Edits to an antibody Fv against a Cysteiniphilum polymerase beta nucleotidyltransferase domain-containing protein

Target sequence: MMNYGLNNYHIDEIHAILSLFPEIKTAVLFGSRAMGNYKEASDIDIALIGKEINFKVLINLKDQFENSNIPYFVDLVDYQTIASEALLEHIDEVGIIIYNSPSAD

Starting Fv: VH: QVQLQQSGAELVRPGTSVKVSCKASGYTFTGDLIQWIKQRPGQGLEWIGVINPNSGYTDYNANFKGKATLTADKSSSIVYMQLSSLTSDDSAVYFCARRIFFLRNRKDYWGQGTTLTVSS VL: DVVMTQTPLSLPVSLGDQASISCSSSQSLLYKYGYSVLHWYLQKPGQSPKLLIYKASSRESGVPDRFSGSGSGTYFTLKISRVEAEDLGVYFCSQSLQNPKTFGGGTKLEIK

The predicted pose of the binder on its target:
């Protein structure tokens, strides 16, 4: 089953990678894949939510995606540090939650 | 309920400084961008600057660089604007505004305004 | 800086009239995801501005449907289909695509 132009293997791998980082509480898909107007090679745009997310977490997460089987560029944004109102408006309008941390109780 | 409560009116002398507060109460979430806007009597709206209290990001209108300084206290949910070297041109109403984003549920909030009068 | 030009500066109306306010920008306000970052506010006397329309055409929660926004890129219009007394005040357009955030000069909607 294809979701957002991604097969189940890619979705499962995204979840597995995100779960390595307990700082990440929620991941929100945005951009063309969330809008439904993606192309075959479109980036995967993900906004990350979590108070403990920092630059080291972002670097390590990018490295995990680069060494993965995911054949698309994964663009990662730390939601709490966004400076663009336009980007926040976009994420609010089209954003789709694709991951919630299982330890959020 | 979300509210932005600003500190009260200020009557001050030229050459001094003033610090205006803007306290957020009610529901709070990530993605905060807090704006400050100036309005002189009978005039339009002039953007002073923005602060993201989570990152410490600030940006200022060039007209207010050196005049305004934005700071935040995350533990108390208060944002401050300090105005320095006050002149009569600084007499105005000052608003803080906060855009709160909830997935497909945004809301724009403005403080009640703080009137600053600079007189000798 | 993006210059916002608003017309008319004053718009005298009778209650029940239609009203139309124009706003233009010196640069395109189109964001890369296909919407224009153009907002409309109403400021009633003695009050802070209140958001009416965001992204050129989307109504803020609680705004009556007699308010409609249209336009894209550099030219935008706010329309009020049947003006009511509560609609009187000063209307501002604004852009938030880039800093500094800039506002139109305002349009005063008033009874003739």
């Amino acid at each position: 089953m294809m979701n957002y132009g991604l097969n189940n293997y890619h979705i499962d791998e995204i979840h597995a990678i995100l779960s390595l980082f307990p700082e990440i509480k929620t991941a929100v898909l945005f951009g063309s894949r969330a809008m439904g107007n993606y192309k075959e090679a479109s980036d995967i745009d993900i906004a990350l939510i979590g108070k403990e997310i920092n630059f080291k977490v972002l670097i390590n997460l990018k490295d995990q995606f680069e060494n993965s089987n995911i054949p698309y560029f994964v663009d990662l944004v730390d939601y709490q540090t966004i400076a663009s109102e336009a980007l926040l408006e976009h994420i609010d309008e089209v954003g789709i939650i694709i991951y919630n941390s299982p330890s959020a109780d | 309920q979300v509210q932005l409560q600003q500190s009260g009116a200020e009557l001050v002398r030229p050459g001094t400084s003033v610090k205006v507060s803007c306290k957020a109460s009610g529901y709070t979430f990530t993605g905060d961008l807090i704006q400050w806007i100036k309005q002189r009597p009978g005039q339009g709206l002039e953007w002073i600057g923005v602060i993201n209290p989570n990152s410490g990001y600030t940006d200022y209108n060039a007209n207010f660089k050196g005049k305004a300084t934005l700071t935040a206290d995350k533990s108390s949910s208060i944002v401050y604007m300090q105005l320095s070297s006050l002149t009569s041109d600084d007499s105005a109403v000052y608003f803080c505004a906060r855009r709160i984003f909830f997935l497909r549920n945004r809301k724009d909030y403005w403080g009640q305004g703080t009137t600053l009068t600079v007189s000798s | 800086d993006v210059v916002m030009t608003q017309t008319p500066l004053s718009l005298p109306v009778s209650l029940g009239d239609q009203a139309s306010i124009s706003c233009s920008s010196s640069q395109s306000l189109l964001y890369k995801y296909g919407y224009s970052v153009l907002h409309w506010y109403l400021q009633k006397p003695g009050q802070s501005p209140k958001l009416l329309i965001y992204k050129a055409s989307s109504r803020e929660s609680g705004v009556p449907d007699r308010f409609s926004g249209s336009g894209s890129g550099t030219y935008f219009t706010l329309k009020i289909s049947r003006v009511e007394a509560e609609d009187l005040g000063v209307y501002f357009c604004s852009q938030s695509l880039q800093n500094p955030k800039t506002f139109g000069g305002g349009t005063k909607l008033e009874i003739k």

The site on this nucleotidyltransferase domain-containing protein centred on the helix from E85 to V94, which presented acidic E85, E89, D92 and E93 among A86, L87, L88 and H90. Heavy CDR3 and the light CDRs met this helix, while heavy CDR1 and CDR2 covered the adjoining stretch from Y79 to A83. All structures and binding effects were computed rather than measured.

Binder residues are labelled heavy or light and numbered sequentially along each chain, and all other residues belong to the target. Each mutant was made from and compared with the working design, the best one up to that point.

The first mutant combined heavy F29->L, heavy N54->Y and light V37->I. Heavy F29 had no stable target contact, heavy N54 lay against Q80, and light V37 grazed A86. The model indicated that the edits strengthened the interface, and all three entered the working design. Heavy Y54 hydrogen-bonded to Q80 and the K51 backbone, and light I37 packed against A86, although heavy N52 and light Y35 gave up hydrogen bonds to the target backbone. The larger side chains may have bridged gaps, but no edit could be credited alone.

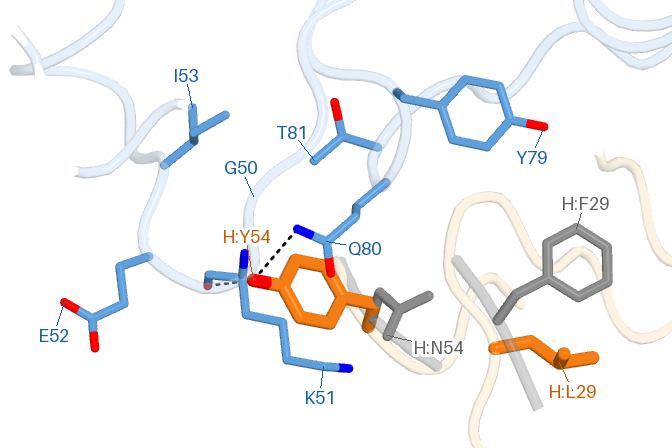
Heavy N54->Y and F29->L are shown with target K51, Y79 and Q80, with old side chains gray, new ones orange and target residues blue. Each close-up shows one of several predicted models, with close polar atoms joined by dashes; the discussion ignores those that don't recur across predictions.

Heavy T28->M altered a CDR1 residue with no lasting target contact. In this binder, the edit reduced predicted binding and was dropped. Methionine made no lasting contact either, so the contacts did not explain the loss.

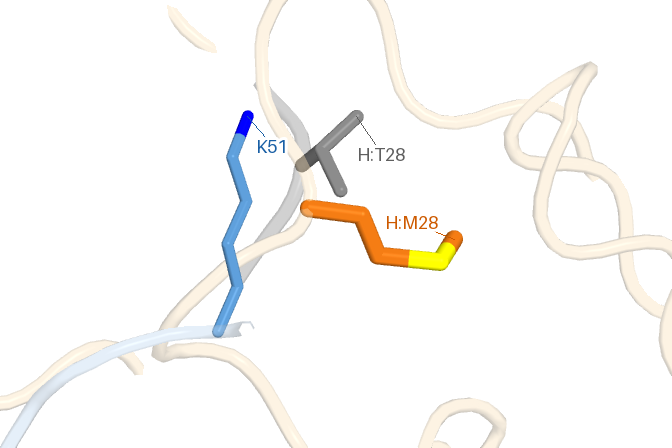
Heavy T28->M is shown with target K51.

Heavy R99->Q, F101->L and L103->Y came together in CDR3. Heavy R99 formed salt bridges with E85 and E89, heavy F101 covered L88, E89 and D92, and heavy L103 rested on I91, G95 and I97. Here the edits sharply lowered predicted binding and were discarded. Glutamine still reached both glutamates but without a charge, leucine kept the phenylalanine's partners, and tyrosine exchanged I91 for I96. Lost charge pairing and poorer hydrophobic fit were both plausible causes.

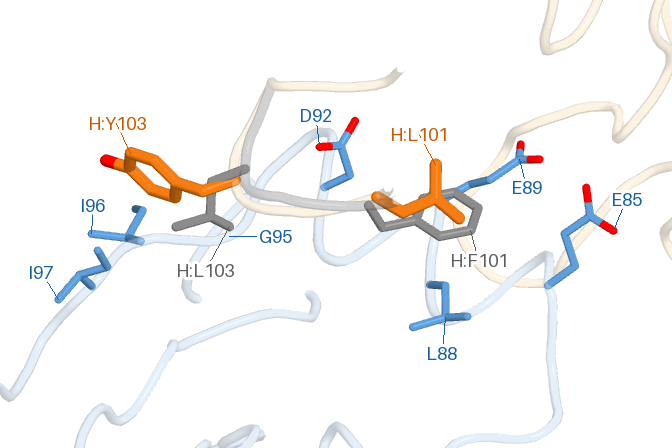
Heavy L103->Y and F101->L are shown with target L88, E89, D92, I96 and I97.

The next mutant carried heavy Y54->L, heavy F102->Y and light Y33->R. Heavy Y54 hydrogen-bonded to K51 and Q80, the heavy F102 backbone bonded to D92, and light Y33 lay against target G31, M35 and H90. According to the model, the edits greatly weakened the interface, so the working design stood. Leucine kept only the packing on Q80, heavy Y102 and light R33 scarcely reached the target, and light Y35 lost H90. Lost hydrogen bonds and aromatic packing probably both contributed.

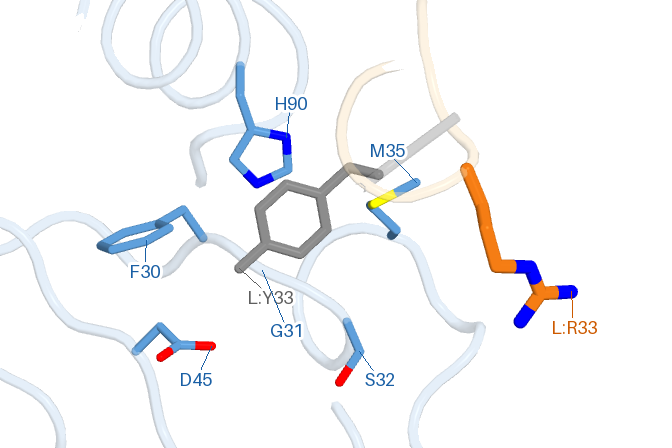
Light Y33->R is shown with target G31, M35 and H90.

Heavy Y54->N, heavy R99->F and light Y35->H were then combined. Heavy Y54 engaged K51 and Q80, heavy R99 paired with E85 and E89, and light Y35 contacted H90 and E93. In this binder, the edits greatly reduced predicted binding and were not kept. The Fv could not be placed reliably on the target, leaving the new contacts unknown. Putting an uncharged ring beside the glutamates was one possible cause.

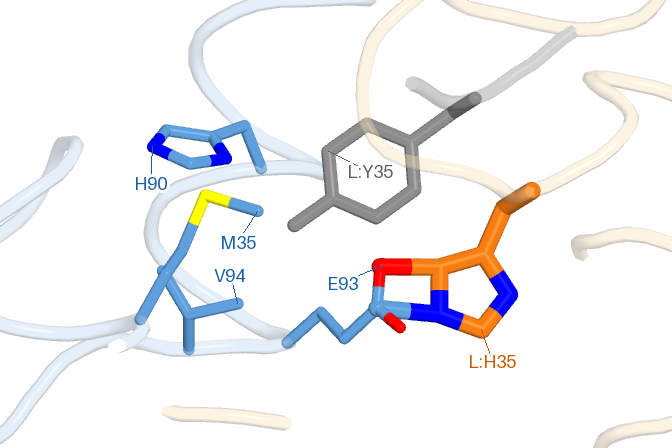
Light Y35->H is shown with target M35, H90, E93 and V94.

Heavy G31->A added a methyl group where glycine only brushed Y79, Q80 and L88. Here the edit raised predicted binding and joined the working design. Alanine packed against Q80, I82 and L88 and formed a backbone-to-backbone hydrogen bond with Y79, while heavy T30 settled against Y79. The methyl probably filled a small hollow, and the less flexible backbone may have steadied the loop.

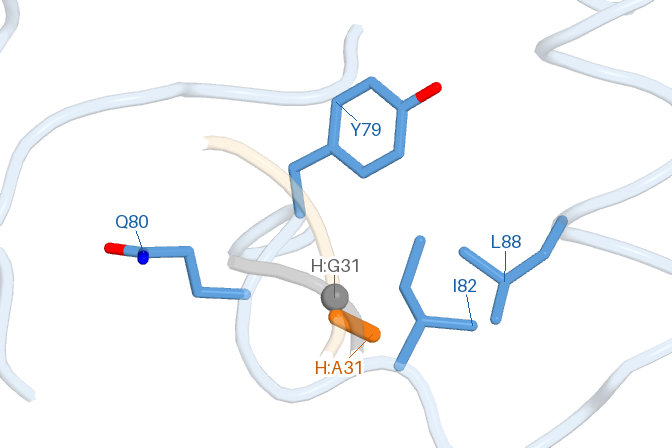
Heavy G31->A is shown with target Y79, Q80, I82 and L88.

Heavy N52->V replaced an amide that hydrogen-bonded to the Q80 backbone. The modelled interface remained about as strong, and the working design kept asparagine. Valine packed against A83 and heavy L29 reached I49 and G50, but heavy A31 lost its hydrogen bond to Y79. New packing appeared to offset the lost polar contacts.

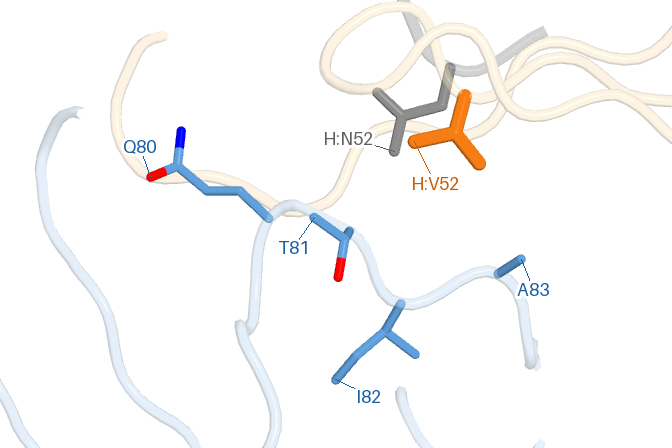
Heavy N52->V is shown with target Q80, T81, I82 and A83.

Heavy T30->L, A31->G and Y54->G formed the next mutant. Heavy T30 touched Y79, heavy A31 sat among Y79, Q80, I82 and L88, and heavy Y54 contacted K51, Q80 and T81. In this binder, the edits severely reduced predicted binding and were set aside. Heavy L30 and G31 only skimmed the target, and heavy G54 made no stable contact. The loss probably reflected a looser hold on the whole patch around Q80.

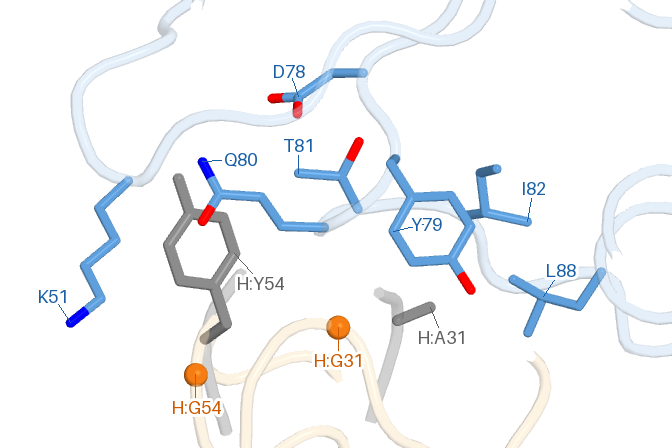
Heavy A31->G and Y54->G are shown with target K51, Y79, Q80 and L88.

Light S96->A removed a hydroxyl that hydrogen-bonded to E85. Here the edit kept predicted binding roughly steady and was not adopted. Alanine made only glancing contact with E85 and A86, but light K101 formed a salt bridge with E85, which may have compensated.

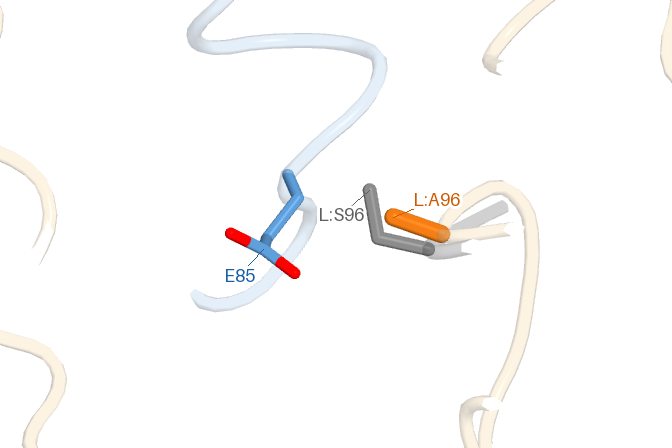
Light S96->A is shown with target E85.

Heavy F101->I put a branched aliphatic side chain in place of the ring lying across L88, E89 and D92. The model indicated a much weaker interface, and phenylalanine was retained. Isoleucine kept L88 and D92 but lost E89. Despite some new contacts elsewhere, heavy A31 and F102 lost their backbone hydrogen bonds and heavy L103 left I91. The broad ring therefore seemed to help seat the surrounding loops.

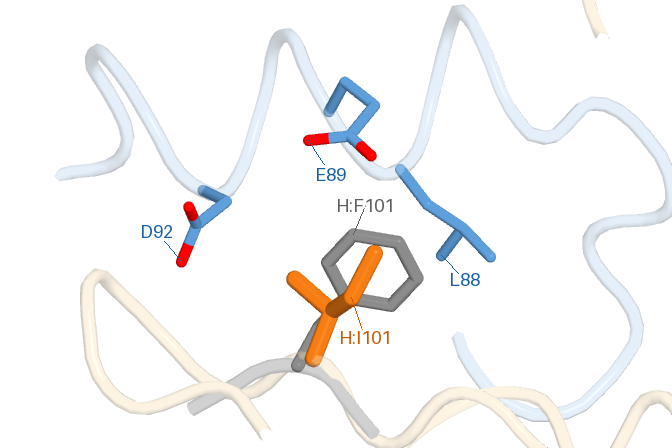
Heavy F101->I is shown with target L88, E89 and D92.

Light Y31->Q replaced a ring that rested on A86 and L87. In this binder, the edit strongly reduced predicted binding and was rejected. Glutamine still touched A86 and hydrogen-bonded to its backbone, but contact with L87 disappeared, as did the bond from heavy A31 to Y79. A new hydrogen bond apparently could not replace aromatic cover of this nonpolar patch.

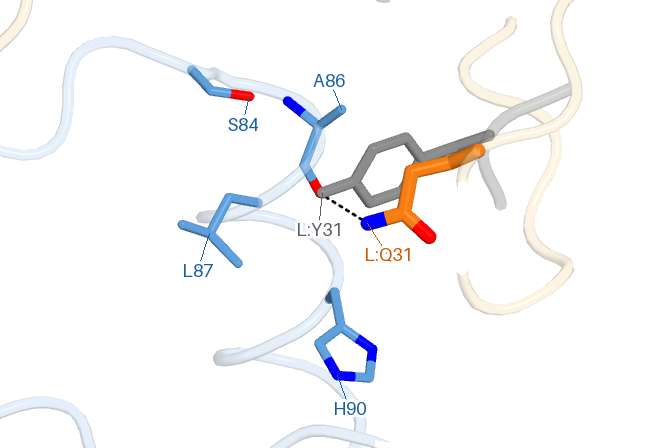
Light Y31->Q is shown with target A86, L87 and H90.

Another mutant joined heavy T28->N, light Y33->G and light K101->R. Heavy T28 grazed Q80, light Y33 covered target G31, M35 and H90, and light K101 lay against E85. Here the edits lowered predicted binding by a wide margin, and none was kept. Arginine gained a salt bridge with E85, but asparagine had no stable contact and glycine hardly reached M35. Removal of the ring was a likely cause, although it was not tested alone.

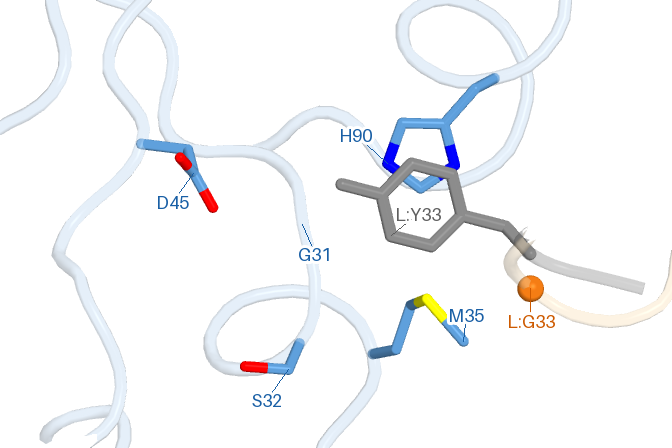
Light Y33->G is shown with target G31, M35 and H90.

Light Y35->H, this time alone, changed a residue that packed against H90 and E93. The model suggested that the edit left the interface essentially intact, and the working design kept tyrosine. Histidine held the same partners and hydrogen-bonded to E93, so a smaller polar ring seemed sufficient. This pointed to the heavy-chain edits as the likelier source of the loss in the earlier mutant containing light H35.

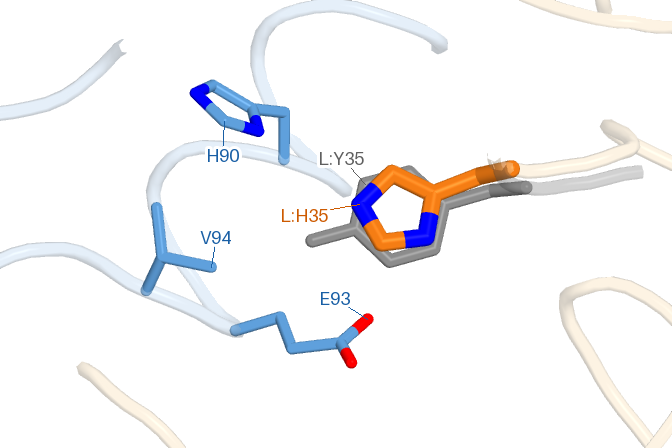
Light Y35->H is shown with target H90, E93 and V94.

Heavy A31->S added a hydroxyl to the residue that bonded to the Y79 backbone and nestled against Q80, I82 and L88. In this binder, the edit reduced predicted binding, and alanine stayed. Serine kept L88 and hydrogen-bonded to the I82 backbone, but lost the Y79 bond and the Q80 packing. The hollow appeared to suit a plain methyl better than either a polar group or no side chain.

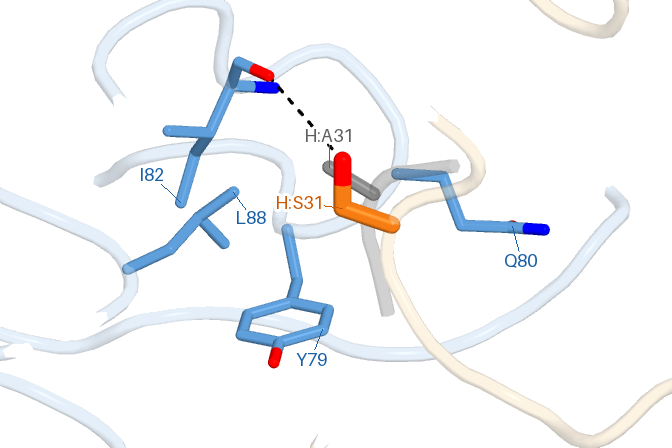
Heavy A31->S is shown with target Y79, Q80, I82 and L88.

Heavy T30->L, F101->H and R106->Y were made together. Heavy T30 touched Y79, heavy F101 spanned L88, E89 and D92, and heavy R106 formed a salt bridge with E89. Here the edits steeply lowered predicted binding and were discarded. Leucine had no lasting contact, histidine lost D92 while gaining a backbone hydrogen bond to Y79, and tyrosine merely lay against E89. Lost charge pairing and a more polar ring over L88 may both have mattered.

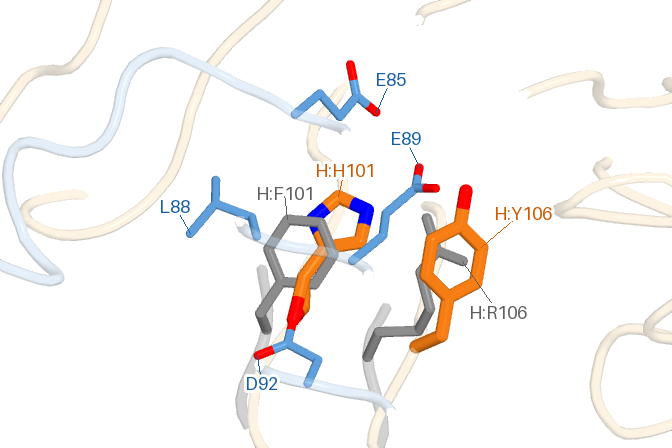
Heavy F101->H and R106->Y are shown with target E85, L88, E89 and D92.

Light K55->P replaced a lysine that ran along E89 and formed a salt bridge with E93. The modelled interface was far weaker, and the working design was unchanged. Proline scarcely touched either glutamate, and heavy A31 lost its hydrogen bond to Y79. The missing positive charge was a likely reason, though proline may also have strained the loop.

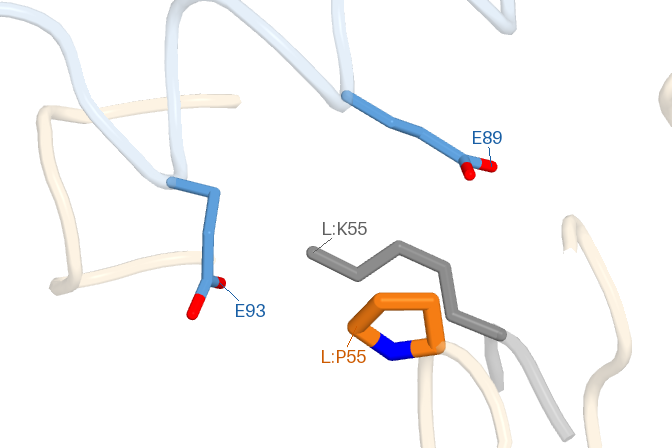
Light K55->P is shown with target E89 and E93.

The best design overall carried heavy F29->L, G31->A and N54->Y together with light V37->I. It was predicted to bind far better than the starting Fv, and its interface was modelled with confidence.

Final Fv: VH: QVQLQQSGAELVRPGTSVKVSCKASGYTLTADLIQWIKQRPGQGLEWIGVINPYSGYTDYNANFKGKATLTADKSSSIVYMQLSSLTSDDSAVYFCARRIFFLRNRKDYWGQGTTLTVSS VL: DVVMTQTPLSLPVSLGDQASISCSSSQSLLYKYGYSILHWYLQKPGQSPKLLIYKASSRESGVPDRFSGSGSGTYFTLKISRVEAEDLGVYFCSQSLQNPKTFGGGTKLEIK

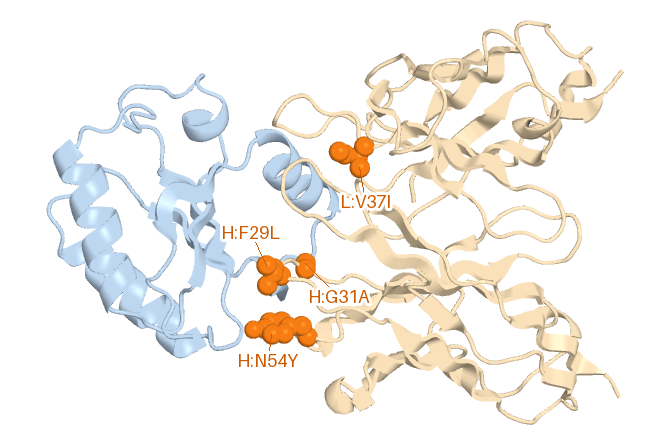
The whole final complex is shown with the target pale blue, the binder pale orange and the side chains that differ from the start as orange spheres.

Overall, the predictions favored positive charge facing the target's acidic helix, with heavy R99 at E85 and E89, heavy R106 at E89 and light K55 at E93. They also favored aromatic cover of the neighbouring surface, with heavy F101 over L88, light Y31 over A86 and L87, and light Y33 over M35 and H90. Single edits supported light K55, heavy F101 and light Y31, whereas the case for the others rested on combined edits. The backbone of heavy residues 102 to 104 held D92, with heavy L103 against I91 and I97.

Around Y79 and Q80, the predictions favored a small nonpolar alanine at heavy 31 and, less certainly, a hydrogen-bonding tyrosine at heavy 54. Valine at heavy 52, histidine at light 35 and alanine at light 96 were each tolerated without gain. The changes to avoid were removing the basic side chains paired with the glutamates, replacing the rings at heavy 101, light 31 or light 33 with smaller or more polar groups, placing glycine or serine at heavy 31, and introducing methionine at heavy 28.